Nanobody design against a Thermincola YlxP-like protein

The target is a YlxP-like protein from Thermincola, possibly a single domain of it. The site spans two loops and the strands beside them.

Target sequence: MFVGICSVDIHIPWARSLKDKRQELKGIIDKLKNRFNVSVAEVAAQDFWQHAVLGISTVSASADLTRQTLQKAVDYIEENANVEVVDFNIEVL

Starting nanobody: EVQLVESGGGLVQAGGSLRLSCAASGFTGNIAEGTWYRQAPGKEREWVAAISESGNTRYADSVKGRFTISRDNSKNTVYLQMNSLKPEDTAVYYCNVGIPISPDSGAGYWGQGTQVTVSS

All structures and outcomes here are computed, and none comes from an assay. Numbering runs sequentially along each chain and follows no antibody scheme.

One target loop presents Asp47, Phe48, Trp49 and Gln50, and the other carries Arg16 and Ser17. Asp9, His11 and His51 lie on strands, and Lys19 on a helix. Changes always refer to the binder, and each mutant is made from, and compared with, the best design so far.

1. G98L+D104N+G108E alters CDR3, where Gly98 grazes target Trp49, the Asp104 backbone hydrogen-bonds to Ser17, and Gly108 grazes Arg16. The combination is a large predicted gain for binding and is carried forward. Leu98 rests against target Trp49 and Gln50, Asn104 against Lys19, and Glu108 forms a salt bridge with Arg16. Binder Pro100 also reaches Trp49, while Arg58 loses a hydrogen bond to His51. Replacing glycines probably adds both buried surface and charge pairing, though no change is tested alone.

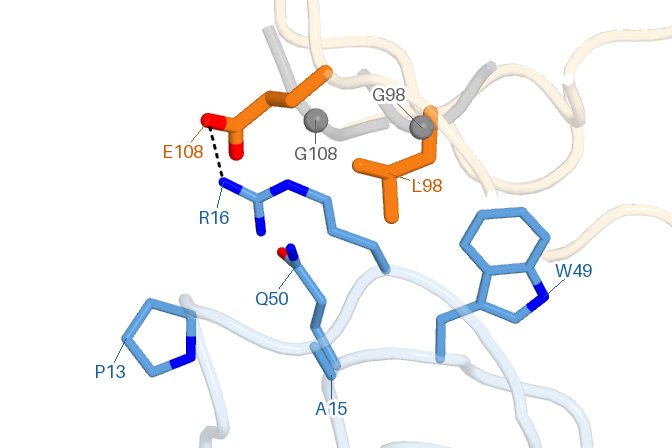
G98L and G108E near target Arg16, Trp49 and Gln50, with old side chains gray, new ones orange and target residues blue. The close-ups each come from a single predicted structure, whose polar contacts are dashed; only those that persist from model to model count as bonds in the text.

2. I51F+S52L+G106W changes two CDR2 positions and one in CDR3. Ile51 brushes target Phe48, Ser52 lies against Phe48 and hydrogen-bonds to Asp47, and Gly106 shares a backbone hydrogen bond with Arg16. Predicted affinity decreases sharply, and no reliable complex emerges. Leucine cannot replace the serine hydroxyl, and the larger side chains may crowd the interface.

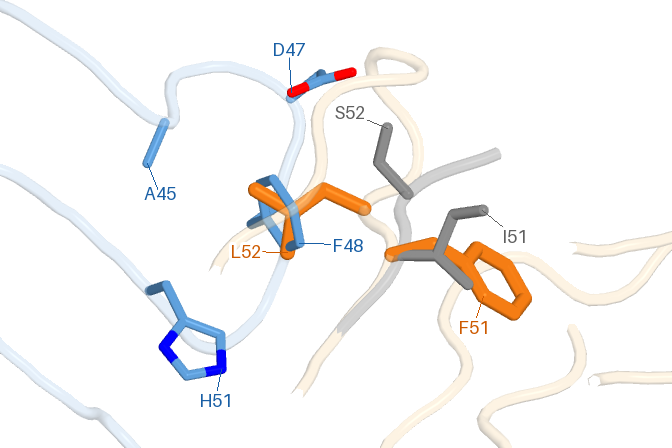
S52L and I51F laid onto the earlier design's pose, near target Asp47 and Phe48.

3. T35N+R58K replaces CDR1 Thr35, which has no steady target contact, and CDR2 Arg58, which pairs with target Asp9 and leans on Phe48 and His51. The mutant is expected to surpass the best design so far in binding, and both changes are kept. Lys58 preserves the salt bridge and the ring contacts, while Asn35 lightly touches Gln50 and His51. These small differences do not clearly explain the gain.

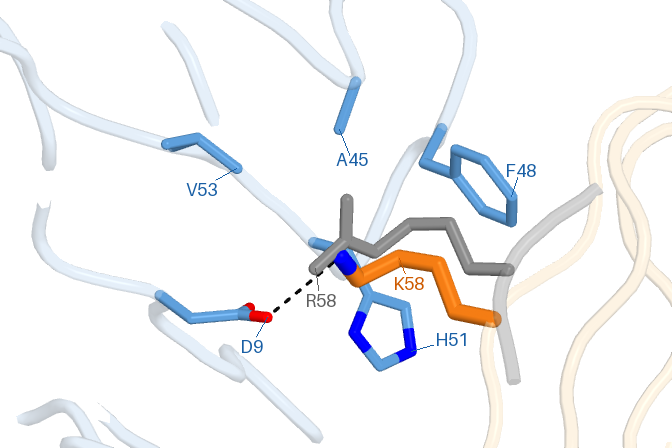
R58K beside target Asp9, Phe48 and His51.

4. L98T+P100D replaces the CDR3 residues that cover target Trp49, with Leu98 also meeting Gln50. Swapped in, the changes severely impair predicted binding, leaving the binder's placement uncertain. A smaller polar residue and a carboxylate are probably poor covers for an indole ring, and losing proline may loosen the loop.

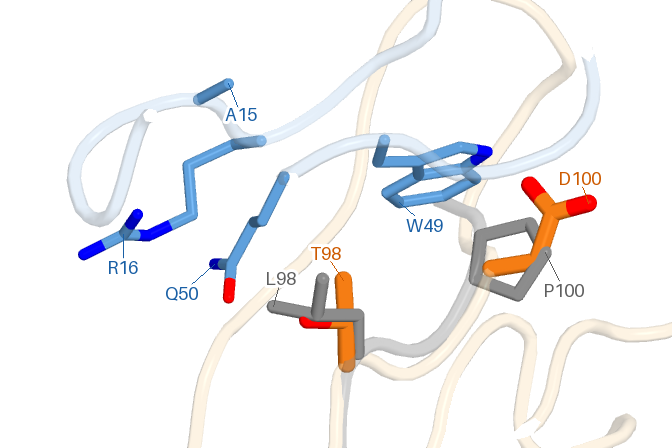
L98T and P100D near target Trp49 and Gln50.

5. K58V+P100Y+G106Q changes the binder's partners for target Asp9, Trp49 and the Arg16 backbone, respectively. The complex is predicted to form far less readily. Val58 still meets Phe48 and His51 but cannot pair with Asp9. Tyr100 and Gln106 both contact Trp49, and the Arg16 backbone bond survives. Binder Ala32 and Glu33, however, lose their packing against Trp49, and Glu33 its bond to Gln50. The missing charge and a displaced CDR1 may both contribute.

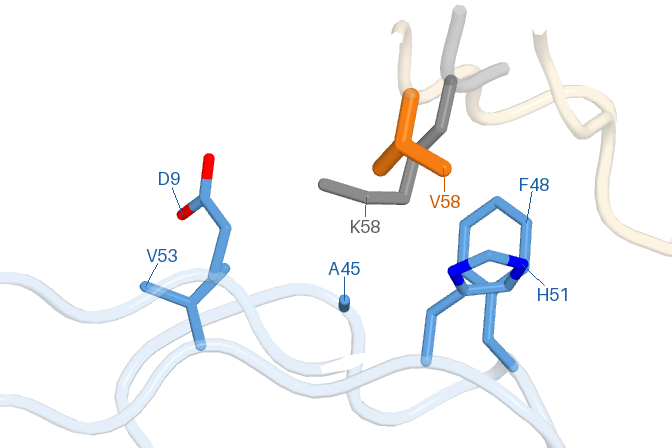
K58V beside target Asp9, Phe48 and His51.

6. A32V+S52A+T57I alters CDR1 Ala32, which sits against target Trp49, Ser52, which bonds to Asp47, and CDR2 Thr57, which skims Phe48. All told, the mutant is predicted to bind much more weakly. Ala52 keeps the Phe48 contact without the Asp47 bond, while Val32 and Ile57 touch what their predecessors did. Binder Pro100 leaves Trp49, framework Trp47 trades target His11 for Val86, and Asn35 bonds to His51. The lost hydroxyl and a shifted fit are plausible costs.

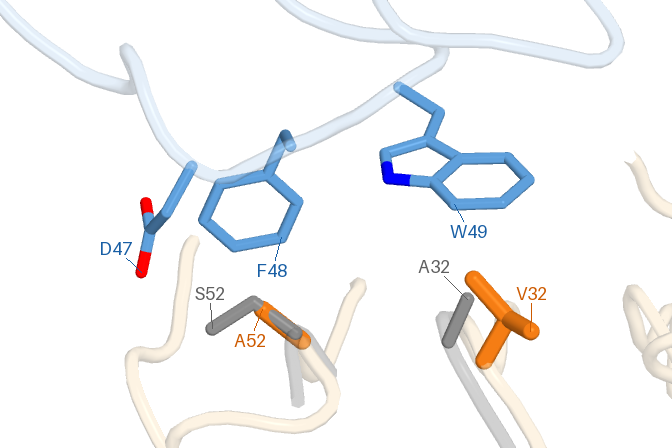
S52A and A32V near target Asp47, Phe48 and Trp49.

7. K58T+L98V shortens the lysine paired with target Asp9 and the leucine lying against Trp49 and Gln50. The pair is a large predicted loss for binding, with no dependable binding geometry. Threonine cannot make the salt bridge, and valine may reach too little of Trp49.

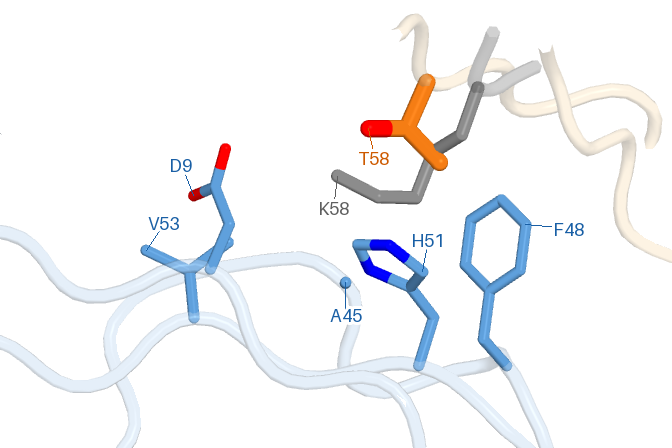
K58T beside target Asp9, Phe48 and His51.

8. A32V+N35H enlarges two CDR1 residues: Ala32, against target Trp49, and Asn35, at the fringe of Gln50 and His51. Predicted affinity decreases, though less steeply than in mutant 6. His35 hydrogen-bonds to Gln50 and lies against His51, and Val32 stays on Trp49, but binder Pro100 loses that ring. Since this happens in both A32V mutants, valine may crowd Trp49. The added hydrogen bond does not secure a better design.

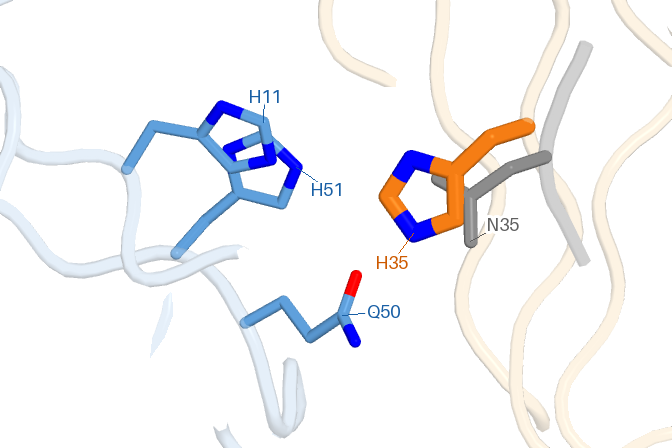
N35H near target His11, Gln50 and His51.

9. E33P+K58G replaces the Asp9 partner Lys58 along with CDR1 Glu33, which lies across target Phe48 and Trp49 and hydrogen-bonds to the backbone of Trp49 and Gln50. The mutant is expected to fall far short of the best design so far in binding, and it finds no convincing pose. Neither new residue has a polar side chain, so two anchors are probably lost together.

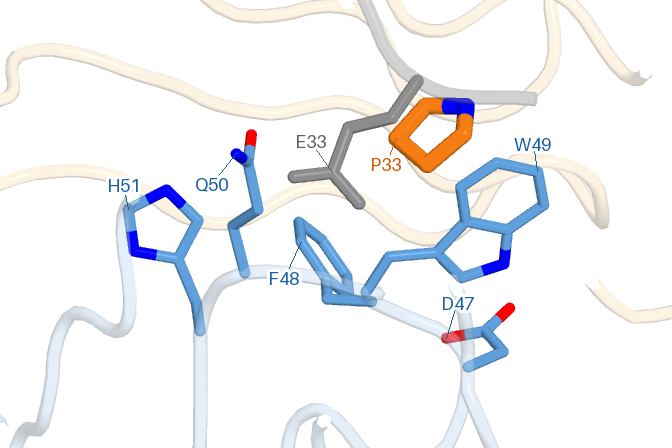
E33P near target Phe48, Trp49 and Gln50.

10. E33D+G106R+E108S changes Glu33, on the target's Trp49 loop, and Gly106 and Glu108, which hold the backbone and side chain of Arg16. These changes greatly impair predicted binding, and the complex is poorly defined. Removing an acid while adding a positive charge near Arg16 is probably unfavorable. The shorter Asp33 may add to the cost.

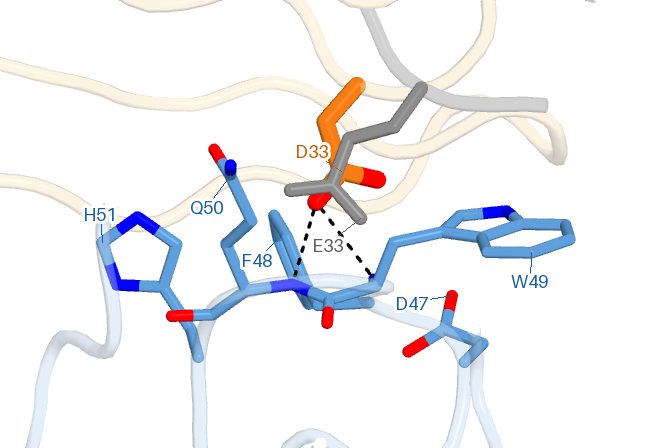
E33D near target Phe48, Trp49 and Gln50.

11. L98I+E108N replaces Leu98, against target Trp49 and Gln50, with its isomer, and Glu108, paired with Arg16, with a neutral amide. The modelled complex forms much less readily. Ile98 keeps both contacts, but Asn108 only brushes Ala15, Arg16 and Gln50, and binder Pro100 slips off Trp49. The lost salt bridge is a likely cause, although isoleucine's branching may also reshape CDR3.

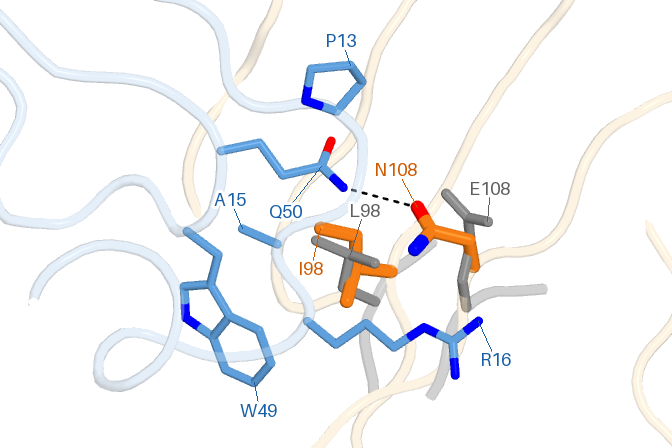
L98I and E108N near target Arg16, Trp49 and Gln50.

12. E33I+N104H changes Glu33, bonded to the backbone of target Trp49 and Gln50, and Asn104, whose own backbone bonds to Ser17 in the best design so far. Overall, the mutant is computed to bind far more weakly, with no trustworthy placement. Isoleucine could cover aromatic rings but offers no side-chain hydrogen bonds, which may be the main problem. The part played by His104 is unclear.

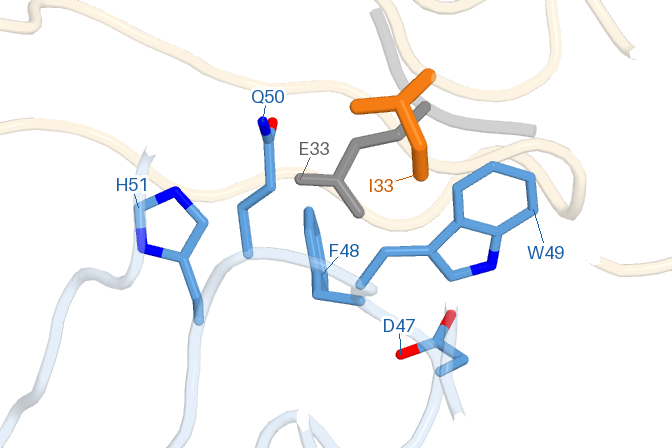
E33I near target Phe48, Trp49 and Gln50.

13. L98Q+S105Q+E108W alters CDR3, where Leu98 covers target Trp49, Ser105 skims Arg16 and Ser17, and Glu108 pairs with Arg16. The set is a heavy predicted loss for binding, and the docking is unresolved. Gln98 makes a greasy contact polar, and tryptophan's ability to stack with arginine may be a poor substitute for a charge pair.

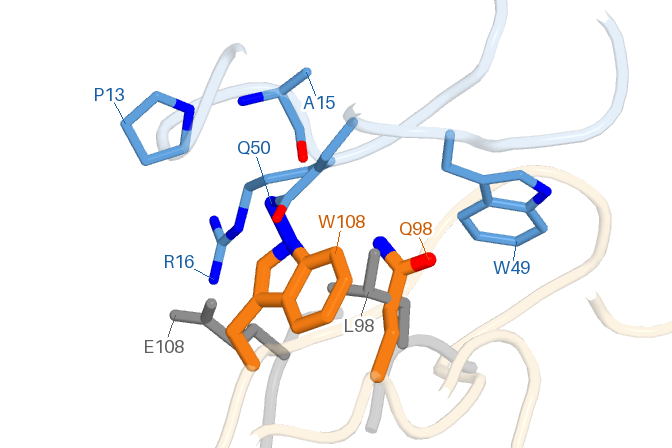
E108W and L98Q near target Arg16, Trp49 and Gln50.

14. E33D+A50I+E108D shortens the acids that hold the target's Trp49 loop and Arg16, and enlarges CDR2 Ala50, which sits against Phe48 and His51. Predicted affinity drops steeply. Both aspartates nevertheless keep the glutamates' contacts. Ile50 meets Phe48 and Gln50, binder Trp47 moves from His51 to Val86, Asn35 bonds to Gln50, and Leu98 reaches Arg16. The contacts do not readily explain so large a loss, though extra bulk and shorter acids may strain the fit.

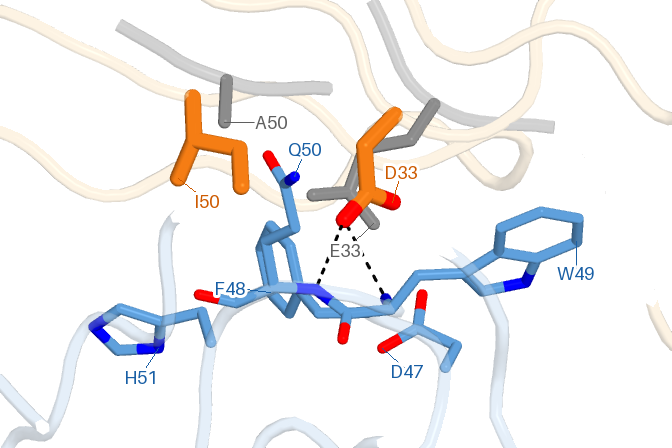
E33D and A50I near target Phe48, Trp49, Gln50 and His51.

15. E33G+L98F changes two residues that contact target Trp49 and Gln50, one from CDR1 and one from CDR3. The mutant is expected to bind far less well than the best design so far, and no credible arrangement appears. Glycine gives up the glutamate's packing and polar group, and a rigid phenyl ring may not fit where leucine does.

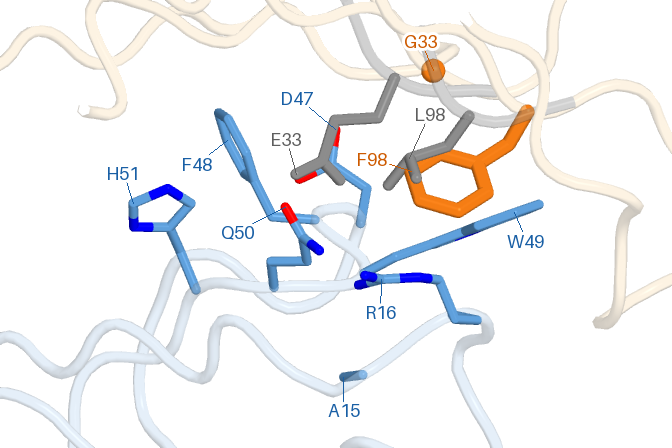
L98F and E33G near target Phe48, Trp49 and Gln50.

16. A50L+T57V+G106D replaces Ala50, against target Phe48 and His51, Thr57, at the edge of Phe48, and Gly106, bonded to the Arg16 backbone. Together they badly impair predicted binding, and the binder has no settled position. As with Ile50, there may be too little room for Leu50. An acid near Arg16 does not rescue the mutant, perhaps because the loop needs glycine's flexibility at 106.

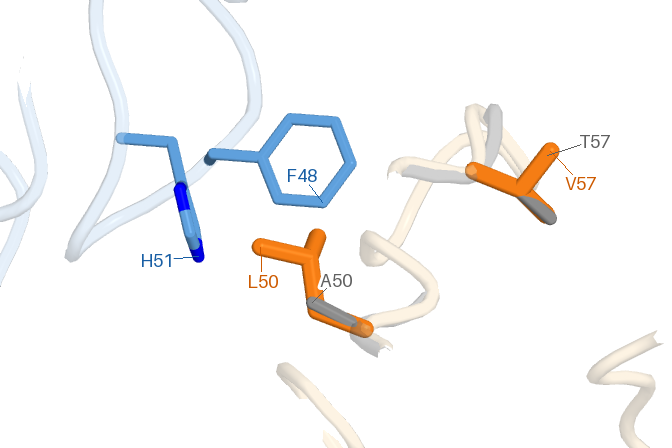
A50L and T57V laid onto the earlier design's pose, near target Phe48 and His51.

17. A50Q+S52D+I99L changes Ala50 and Ser52, both against target Phe48, with Ser52 also bonded to Asp47, and CDR3 Ile99, which grazes Trp49. The complex is predicted to form far less readily, and its geometry is uncertain. Asp52 would probably repel target Asp47, and Gln50 again adds bulk in place of the binder's alanine.

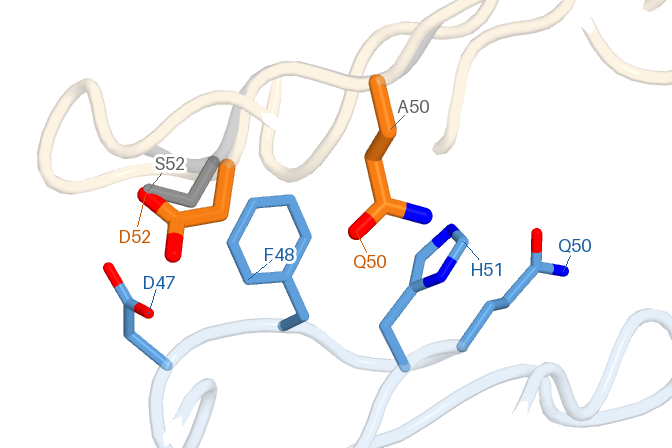
S52D and A50Q laid onto the earlier design's pose, near target Asp47, Phe48 and His51.

The best design overall is mutant 3, which carries T35N+R58K+G98L+D104N+G108E. It is predicted to bind far better than the starting nanobody, with moderate confidence in its interface.

Final nanobody: EVQLVESGGGLVQAGGSLRLSCAASGFTGNIAEGNWYRQAPGKEREWVAAISESGNTKYADSVKGRFTISRDNSKNTVYLQMNSLKPEDTAVYYCNVLIPISPNSGAEYWGQGTQVTVSS

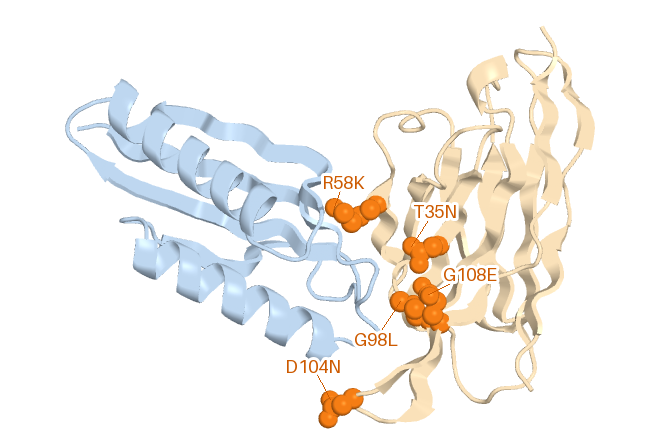
The whole final complex, with the target pale blue, the binder pale orange and side chains that differ from the start as orange spheres.

Because every mutant combines changes, the preferences at each position are inferences. The predictions favor a binder that wraps the target's aromatic loop. Leu98, Pro100 and a small Ala32 surround target Trp49, while Glu33 both covers Phe48 and Trp49 and bonds to the loop's backbone. Beside Phe48 they favor a small Ala50, with polar, uncharged Ser52, Ser54 and Asn56 hydrogen-bonding to target Asp47. Framework Trp47 covers target His11 and His51.

On the flanks, the predictions favor opposite charges: a long basic residue at binder 58 for target Asp9, and glutamate at 108 for Arg16, with Gly106 left to bond to that arginine's backbone. They disfavor designs that remove either salt bridge, enlarge positions 32, 50 or 106, replace Glu33 or Leu98 even with close relatives, or put anything lacking serine's hydroxyl at 52, where an acid would also face target Asp47.